# Mutations in a minibinder against a Bacteroidales endonuclease domain-containing protein

A tryptophan, with its broad aromatic ring, is the most distinctive residue of the site examined here. It lies in a helix of the target, an endonuclease domain-containing protein from Bacteroidales. The binder is a helical miniprotein of 69 residues.

Target sequence, possibly a single domain of the protein: MHYKSAKANTTEQTEQRRQLRNSATSAEATLWKALKERQANGWKFRRQHGIGPYILDFYCPELKLCVELDGSSHDNKYDYDEKRTAFLRDQGIEVVRFTNAQVWANMEWVISEIVRSGKKIST

Starting binder: SAEEEREELLREIEAVYERLKARPEKSRQTYNIIKVLELFREMLERGIAAKQYGDVRAVLELARERLAQ

Backbone model:
């Protein structure tokens, strides 16, 4: 009957608090909750997708669309290694970028931009 | 110091929060900014937002942009 662990109120409450902090402090986790399970126009996104020497925040293989987020370490997000950019371009991968604040304050717009980008690619 | 930065961020949040709440019309973006500021305020008060100070400042910038409209 109970396929998950029998209720452990203290443990479940600890996990809920951890998830709340992660959701509040990680734009990646917040955006993933909106992309997973084909929620964006039916497209399958993968999280932390490895390609060549790089790891992409989110990737849709059907579209070759990468979605990247800026973290709190802005310096490594502004330029994004020129070699990384050239590699993704050579693979035919389109990249759209959002700030953490955009995800937190305007998720609907972020999703609409992702869908718009994907539809442009697929036409 | 980290404590001084935390207290400054709390003051900055309160300053924009009251102005956003007082707006006669609230777009969905404004509503979302308010909710994120409420969350960050809670986290700062509990001392669990130290790694997110840059993110707090980014949301404050969005809030100020909305108030300038």
């Amino acid at each position: 009957m109970h396929y998950k662990s029998a209720k452990a109120n203290t443990t479940e409450q600890t996990e809920q608090r951890r998830q709340l902090r992660n959701s509040a402090t990680s734009a990646e986790a917040t955006l993933w909750k909106a992309l997973k399970e084909r929620q964006a126009n039916g497209w399958k996104f993968r999280r932390q997708h490895g390609i060549g020497p790089y790891i992409l925040d989110f990737y849709c293989p059907e579209l070759k669309l990468c979605v990247e987020l800026d973290g709190s370490s802005h310096d490594n997000k502004y330029d994004y290694d020129e070699k990384r950019t050239a590699f993704l371009r050579d693979q035919g991968i389109e990249v759209v970028r959002f700030t953490n604040a955009q995800v937190w304050a305007n998720m609907e717009w972020v999703i609409s931009e992702i869908v718009r980008s994907g539809k442009k690619i697929s036409t | 110091s980290a404590e001084e930065e935390r207290e400054e961020l709390l003051r900055e949040i309160e300053a924009v929060y009251e102005r956003l709440k007082a707006r006669p019309e609230k777009s969905r973006q404004t509503y979302n900014i308010i909710k994120v500021l409420e969350l960050f305020r809670e986290m700062l008060e509990r001392g669990i937002a130290a790694k997110q100070y840059g993110d707090v400042r980014a949301v404050l910038e969005l809030a100020r942009e909305r108030l300038a409209q």

All structures and binding effects described here are computed, and none has been measured. Each mutant is compared with the parent sequence, meaning the best design up to that point.

## V36L and L62V

Combining V36L in binder helix 2 with L62V in helix 3 is expected to reduce affinity. One hydrophobic side chain grows and the other shrinks, but neither parent nor mutant has a reliable placement on the target, so contacts cannot explain the loss.

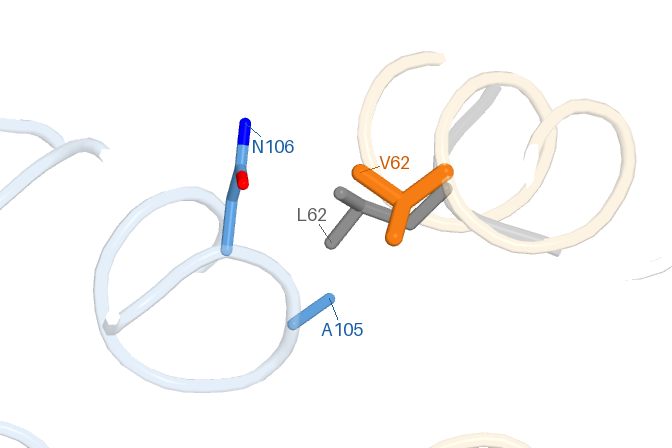
L62V is shown with target A105 and N106, with the old side chain in gray, the new one in orange and target residues in blue. These views use one predicted model apiece and draw its polar contacts as dashes; the text goes by what most predictions agree on, which may be fewer bonds.

## M43V and D55T

With M43V in helix 2 and D55T in helix 3, predicted affinity falls. The binding mode remains unresolved. Both new residues are β-branched, which may strain the helices.

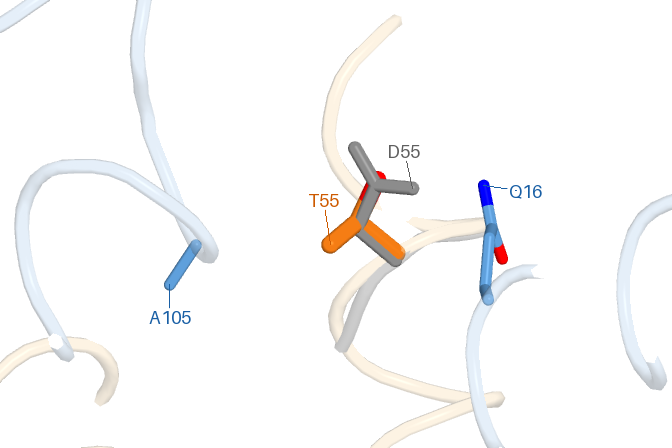
D55T is shown with target Q16 and A105.

## M43I

M43I alone gives a predicted loss, again without a dependable model of the complex. Isoleucine keeps the position hydrophobic but, like valine, lacks the reach and flexibility of methionine.

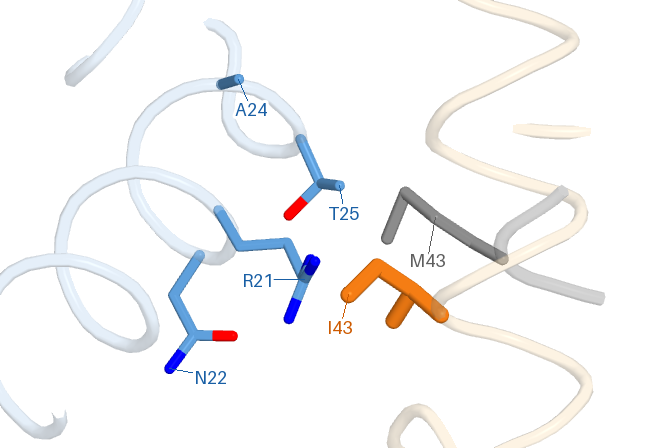
M43I is shown with target R21, N22, A24 and T25.

## D55H

The single mutation D55H is expected to reduce affinity. An imidazole ring replaces a small acidic group on helix 3, but the binder's position is too uncertain to tie the result to any contact.

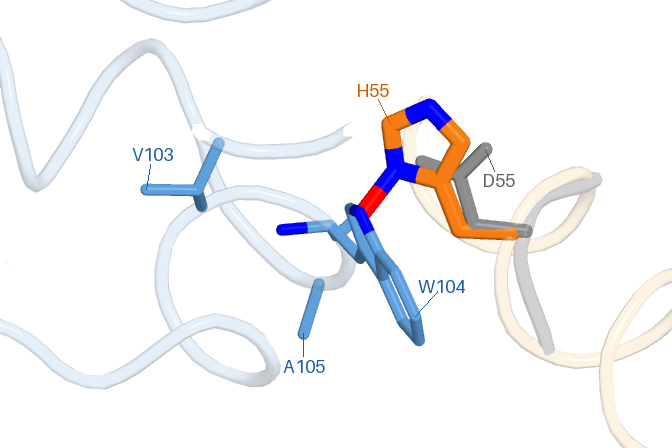
D55H is shown with target V103, W104 and A105.

## F40I, Q52N and A58G

When F40I in helix 2, Q52N in the following loop and A58G in helix 3 are combined, predicted affinity falls. The complex is still poorly defined, although losing an aromatic ring or placing glycine in a helix could be costly. The starting binder remains the parent sequence.

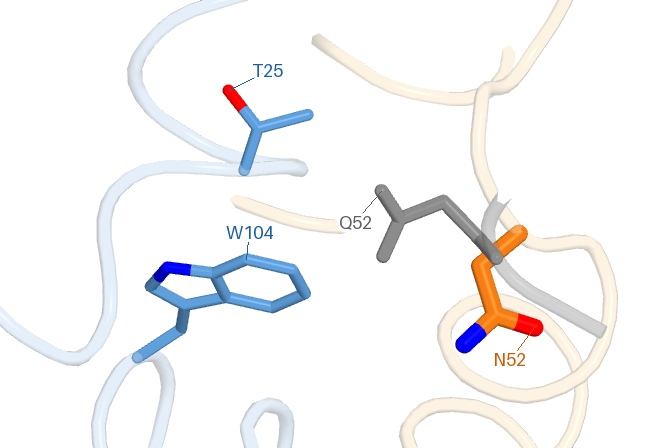
Q52N is shown with target T25 and W104.

## Q29E, A50E and A58D

With Q29E, A50E and A58D, the modelled interface improves, and the binder takes up a well-defined position for the first time. E29 in helix 2 rests against target A105 and N106. D58 in helix 3 only grazes target S72, T99 and A101, while E50 in the loop has no consistent partner.

All three mutations add negative charge, and their contributions cannot be separated. They are carried forward together.

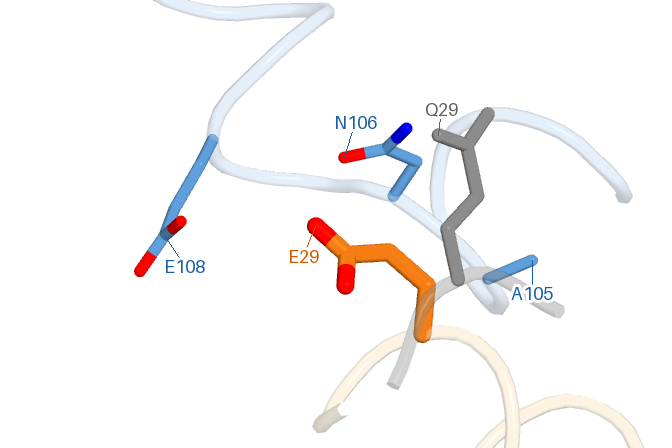
Q29E is shown with target A105, N106 and E108.

## E29S, I48Q and G54S

The mutant carrying E29S, I48Q and G54S shows a predicted loss and no longer docks reliably. In the parent, E29 meets target A105 and N106, and G54 in helix 3 brushes target S72. Loop residue I48 lies against target R17 and L20, with its backbone hydrogen-bonded to target R21. Shortening residue 29 or making residue 48 polar could weaken these contacts.

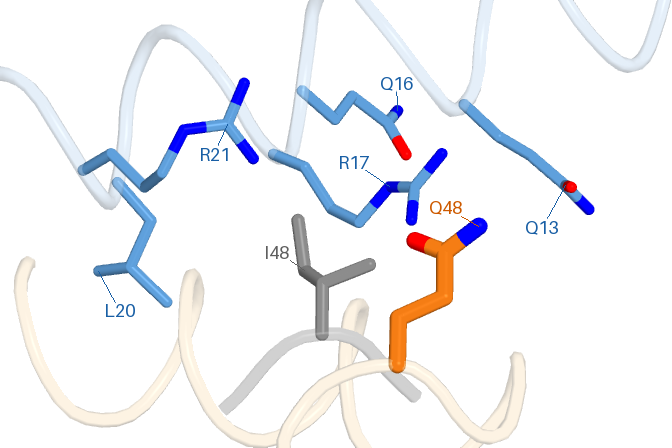
I48Q is shown with target Q13, Q16, R17, L20 and R21.

## R28M, F40I and I48V

Together, R28M, F40I and I48V are expected to reduce affinity, and the binding mode becomes uncertain. In helix 2 of the parent, R28 makes marginal contact with target E108, and F40 leans on target W104. The mutations remove a complementary charge, an aromatic ring and part of the loop side chain facing target R17 and L20, any of which may matter.

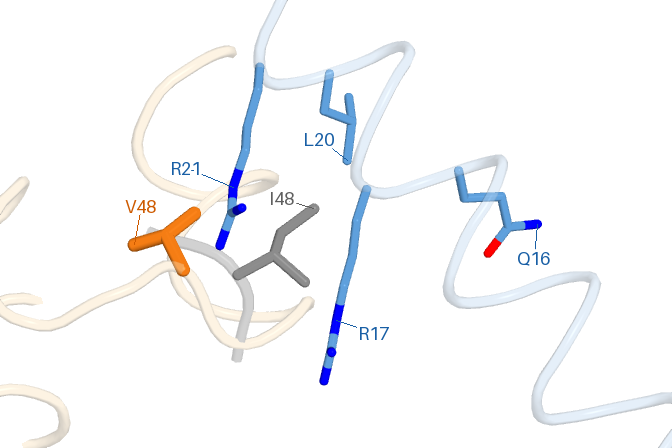
I48V is shown with target Q16, R17, L20 and R21.

## L39K

L39K in helix 2 produces a large predicted gain and enters the parent sequence. The leucine contacts target S23 and A24, whereas the lysine retains only S23. The hydrogen bond from the backbone of binder I48 to target R21 also disappears.

These contact changes do not account for the gain. One possibility is that lysine better suits a partly polar location, laying its hydrocarbon stem against the serine while its amine stays hydrated.

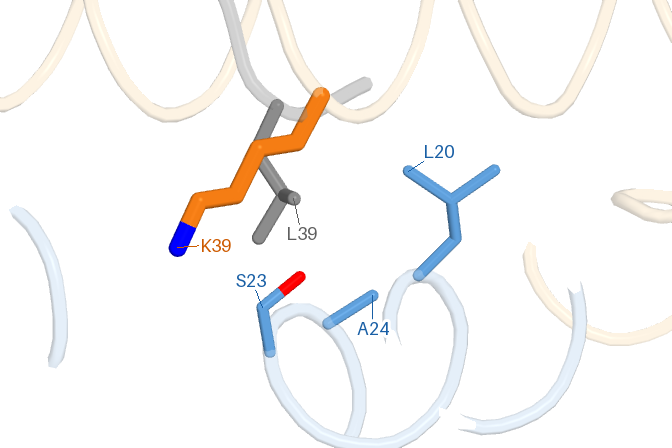
L39K is shown with target L20, S23 and A24.

## N32D and L62A

With N32D in helix 2 and L62A in helix 3, predicted affinity falls steeply, and the binder loses its defined placement. In the parent, N32 sits against target A105, and L62 covers target A101. Such small nonpolar side chains offer nothing to a new charge and must be approached closely, so either the aspartate or the shortened leucine could be responsible.

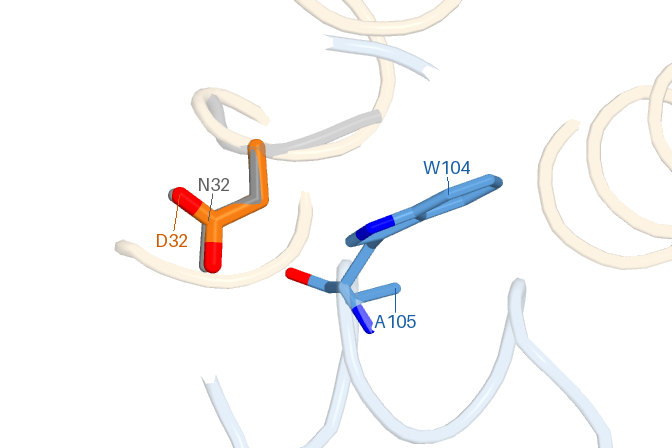
N32D is shown with target W104 and A105.

## A49V

The loop mutation A49V leaves predicted affinity essentially unchanged and is not retained. Neither alanine nor valine makes a lasting contact with the target. The binder does shift, and its M43 and I48 lose contact with target L20, apparently at little net cost.

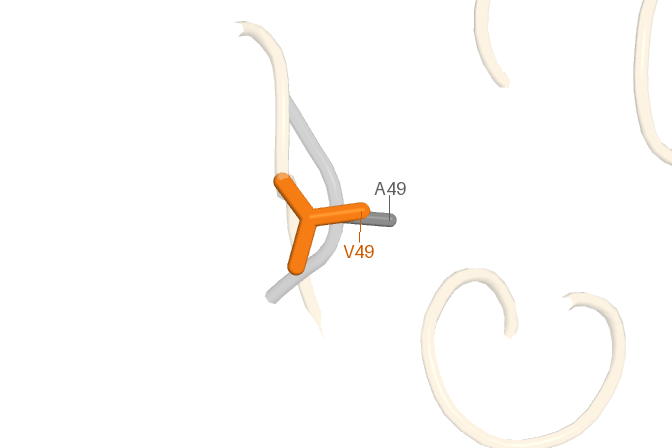
A49V is shown with no target residue near enough to draw.

## Y31E and R46K

The helix 2 pair Y31E and R46K is expected to enhance affinity, and both are carried forward. Position 31 has no regular target partner before or after. R46 hydrogen-bonds to target Q16, whereas K46 lies against target L20 and hydrogen-bonds through its own backbone to target R17. Binder Q52 also gains contact with target T25.

The rearrangement around position 46 is a plausible cause, but an indirect effect of Y31E cannot be excluded.

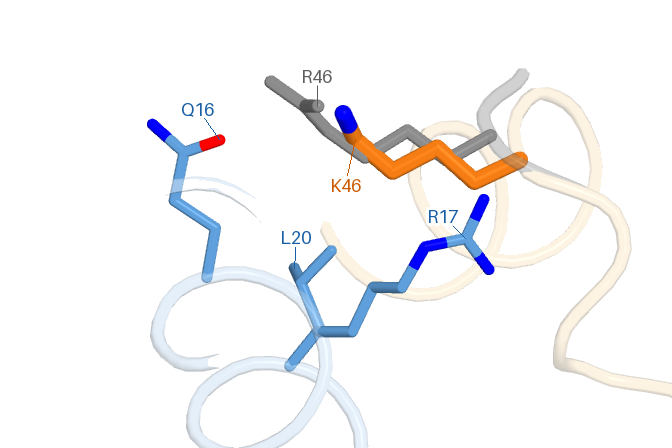
R46K is shown with target Q16, R17 and L20.

## E8R

E8R in helix 1 has no appreciable effect on predicted affinity, and the parent sequence stays as it is. Neither side chain engages the target, which probably explains why a charge reversal is tolerated.

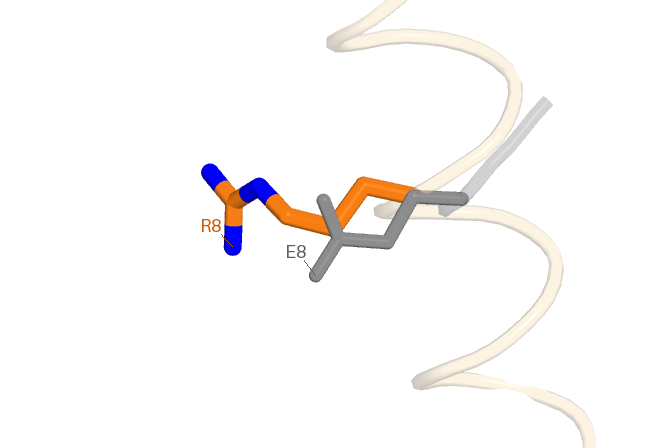
E8R is shown with no target residue within drawing range.

## I48V and Q52I

With I48V and Q52I in the loop, the modelled interface deteriorates severely. In the parent, I48 fits against target R17, L20 and R21, and Q52 touches target T25. Neither replacement maintains a target contact.

The binder also moves, losing the hydrogen bond from its N32 to the backbone of target A105, along with the contacts of its E42 with target L20 and its M43 with target R21. The loop may therefore help to seat all of helix 2, although neither mutation is tested alone.

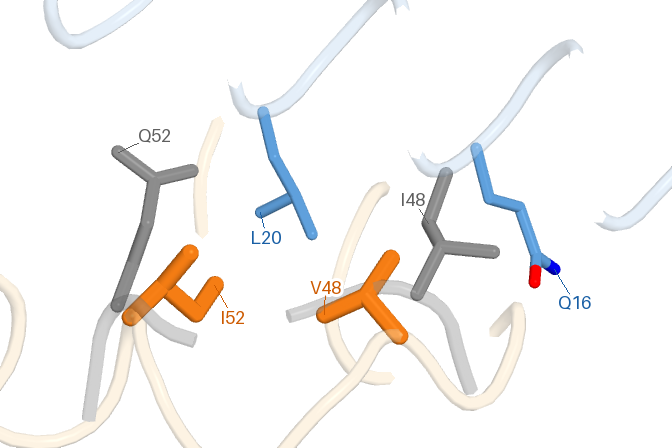
I48V and Q52I are shown with target Q16 and L20.

## V36N and I48L

Pairing V36N with I48L brings a large predicted loss and leaves no trustworthy docked arrangement. V36 in helix 2 contacts target W104, whose ring is probably a poor match for a small polar amide. Leucine at position 48 preserves size and hydrophobicity, but its different branching may fit less well against target R17, L20 and R21.

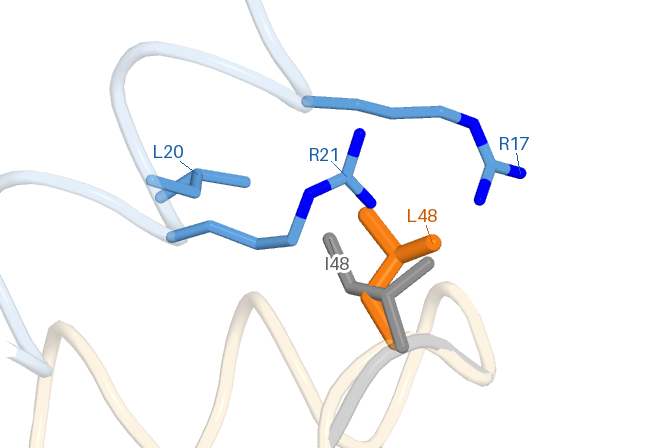
I48L is shown with target R17, L20 and R21.

## M43W, Q52W and D58V

The combination of M43W, Q52W and D58V is expected to reduce affinity greatly, and the complex becomes ill-defined. In the parent, M43 nestles among target L20, R21 and A24, Q52 meets target T25, and D58 skims target T99 and A101. The bulky tryptophans may crowd this surface, although the loss of charge at position 58 could also contribute.

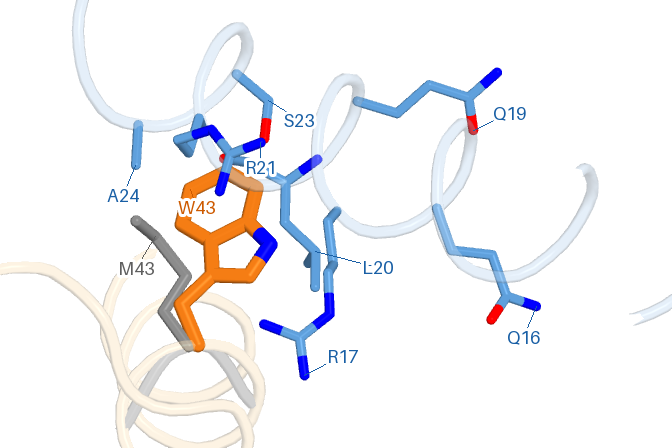
M43W is shown with nearby target residues, including L20, R21 and A24.

## V36L

With V36L alone, predicted affinity rises, and the mutant becomes the parent sequence. Valine contacts only target W104, while the longer leucine reaches A105 as well. Binder D58 also settles against target T99. In exchange, binder I33, M43 and Q52 lose their contacts with target A105, L20 and T25, respectively.

Fuller coverage of the hydrophobic patch probably outweighs those losses. The earlier predicted loss with V36L may reflect the accompanying L62V, or a parent that had no defined binding mode.

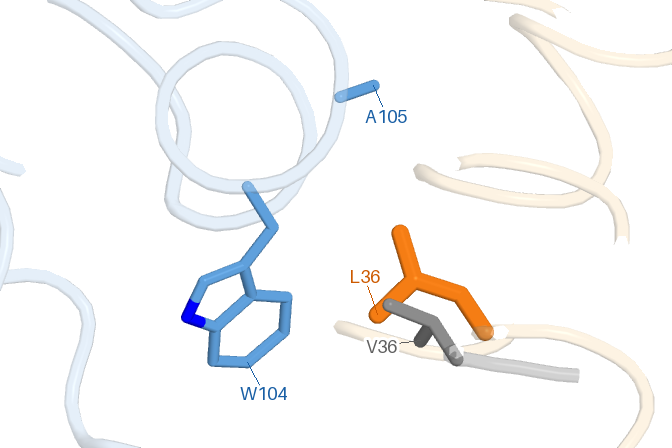
V36L is shown with target W104 and A105.

## N32Y and I48Q

Introducing N32Y and I48Q causes a large predicted loss, and the binder can no longer be placed with confidence. N32 touches target A105 and hydrogen-bonds to its backbone, a geometry that the much larger tyrosine is unlikely to reproduce. I48Q again puts a polar group where isoleucine meets target L20 and R21.

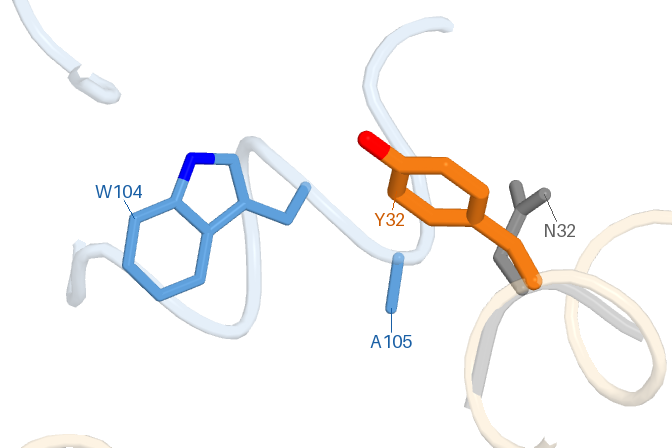
N32Y is shown with target W104 and A105.

## The final design and what the target favors

The best design is the V36L mutant, which also inherits Q29E, Y31E, L39K, R46K, A50E and A58D. Its interface is confidently modelled, and it represents a large predicted gain over the starting binder.

Final binder: SAEEEREELLREIEAVYERLKARPEKSRETENIIKLLEKFREMLEKGIAEKQYGDVRDVLELARERLAQ

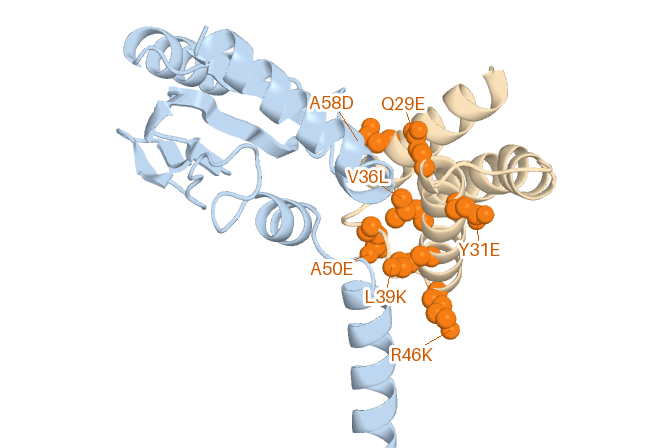
The final complex is shown with the target in pale blue, the binder in pale orange and the side chains that differ from the start as orange spheres.

The predictions favor hydrophobic coverage of the target helix that bears W104. Binder L36 spans target W104 and A105, the aromatic F40 adds to the tryptophan contact, and binder V59 and L62 cover target A101. Polar side chains surround this patch. Binder R28 forms a salt bridge with target E108, while binder E29, N32 and D55 hydrogen-bond to target N106, the A105 backbone and N100, respectively. Binder D55 also touches target W104, and binder D58 rests on target T99.

Along the target stretch from L20 to A24, the predictions favor flexible side chains on helix 2 and isoleucine in the loop. Binder K39 hydrogen-bonds to the backbone of target S23 in the final model, K46 lies against target L20, and I48 meets target L20 and R21. Across the whole interface, lysine at 39 and leucine at 36 have the clearest support, because each gives a predicted gain as a single mutation.

The models disfavor replacing binder I48, even with valine or leucine, as well as an acidic or bulky residue at 32, a polar one at 36, and smaller ones at 40 and 62. These cautions come from combined mutations and remain tentative. Replacing binder M43 or D55 gives a predicted loss in every mutant tried, including single mutants of the starting binder. Binder positions 8 and 49 make no lasting target contact, and the substitutions tried there bring no predicted benefit.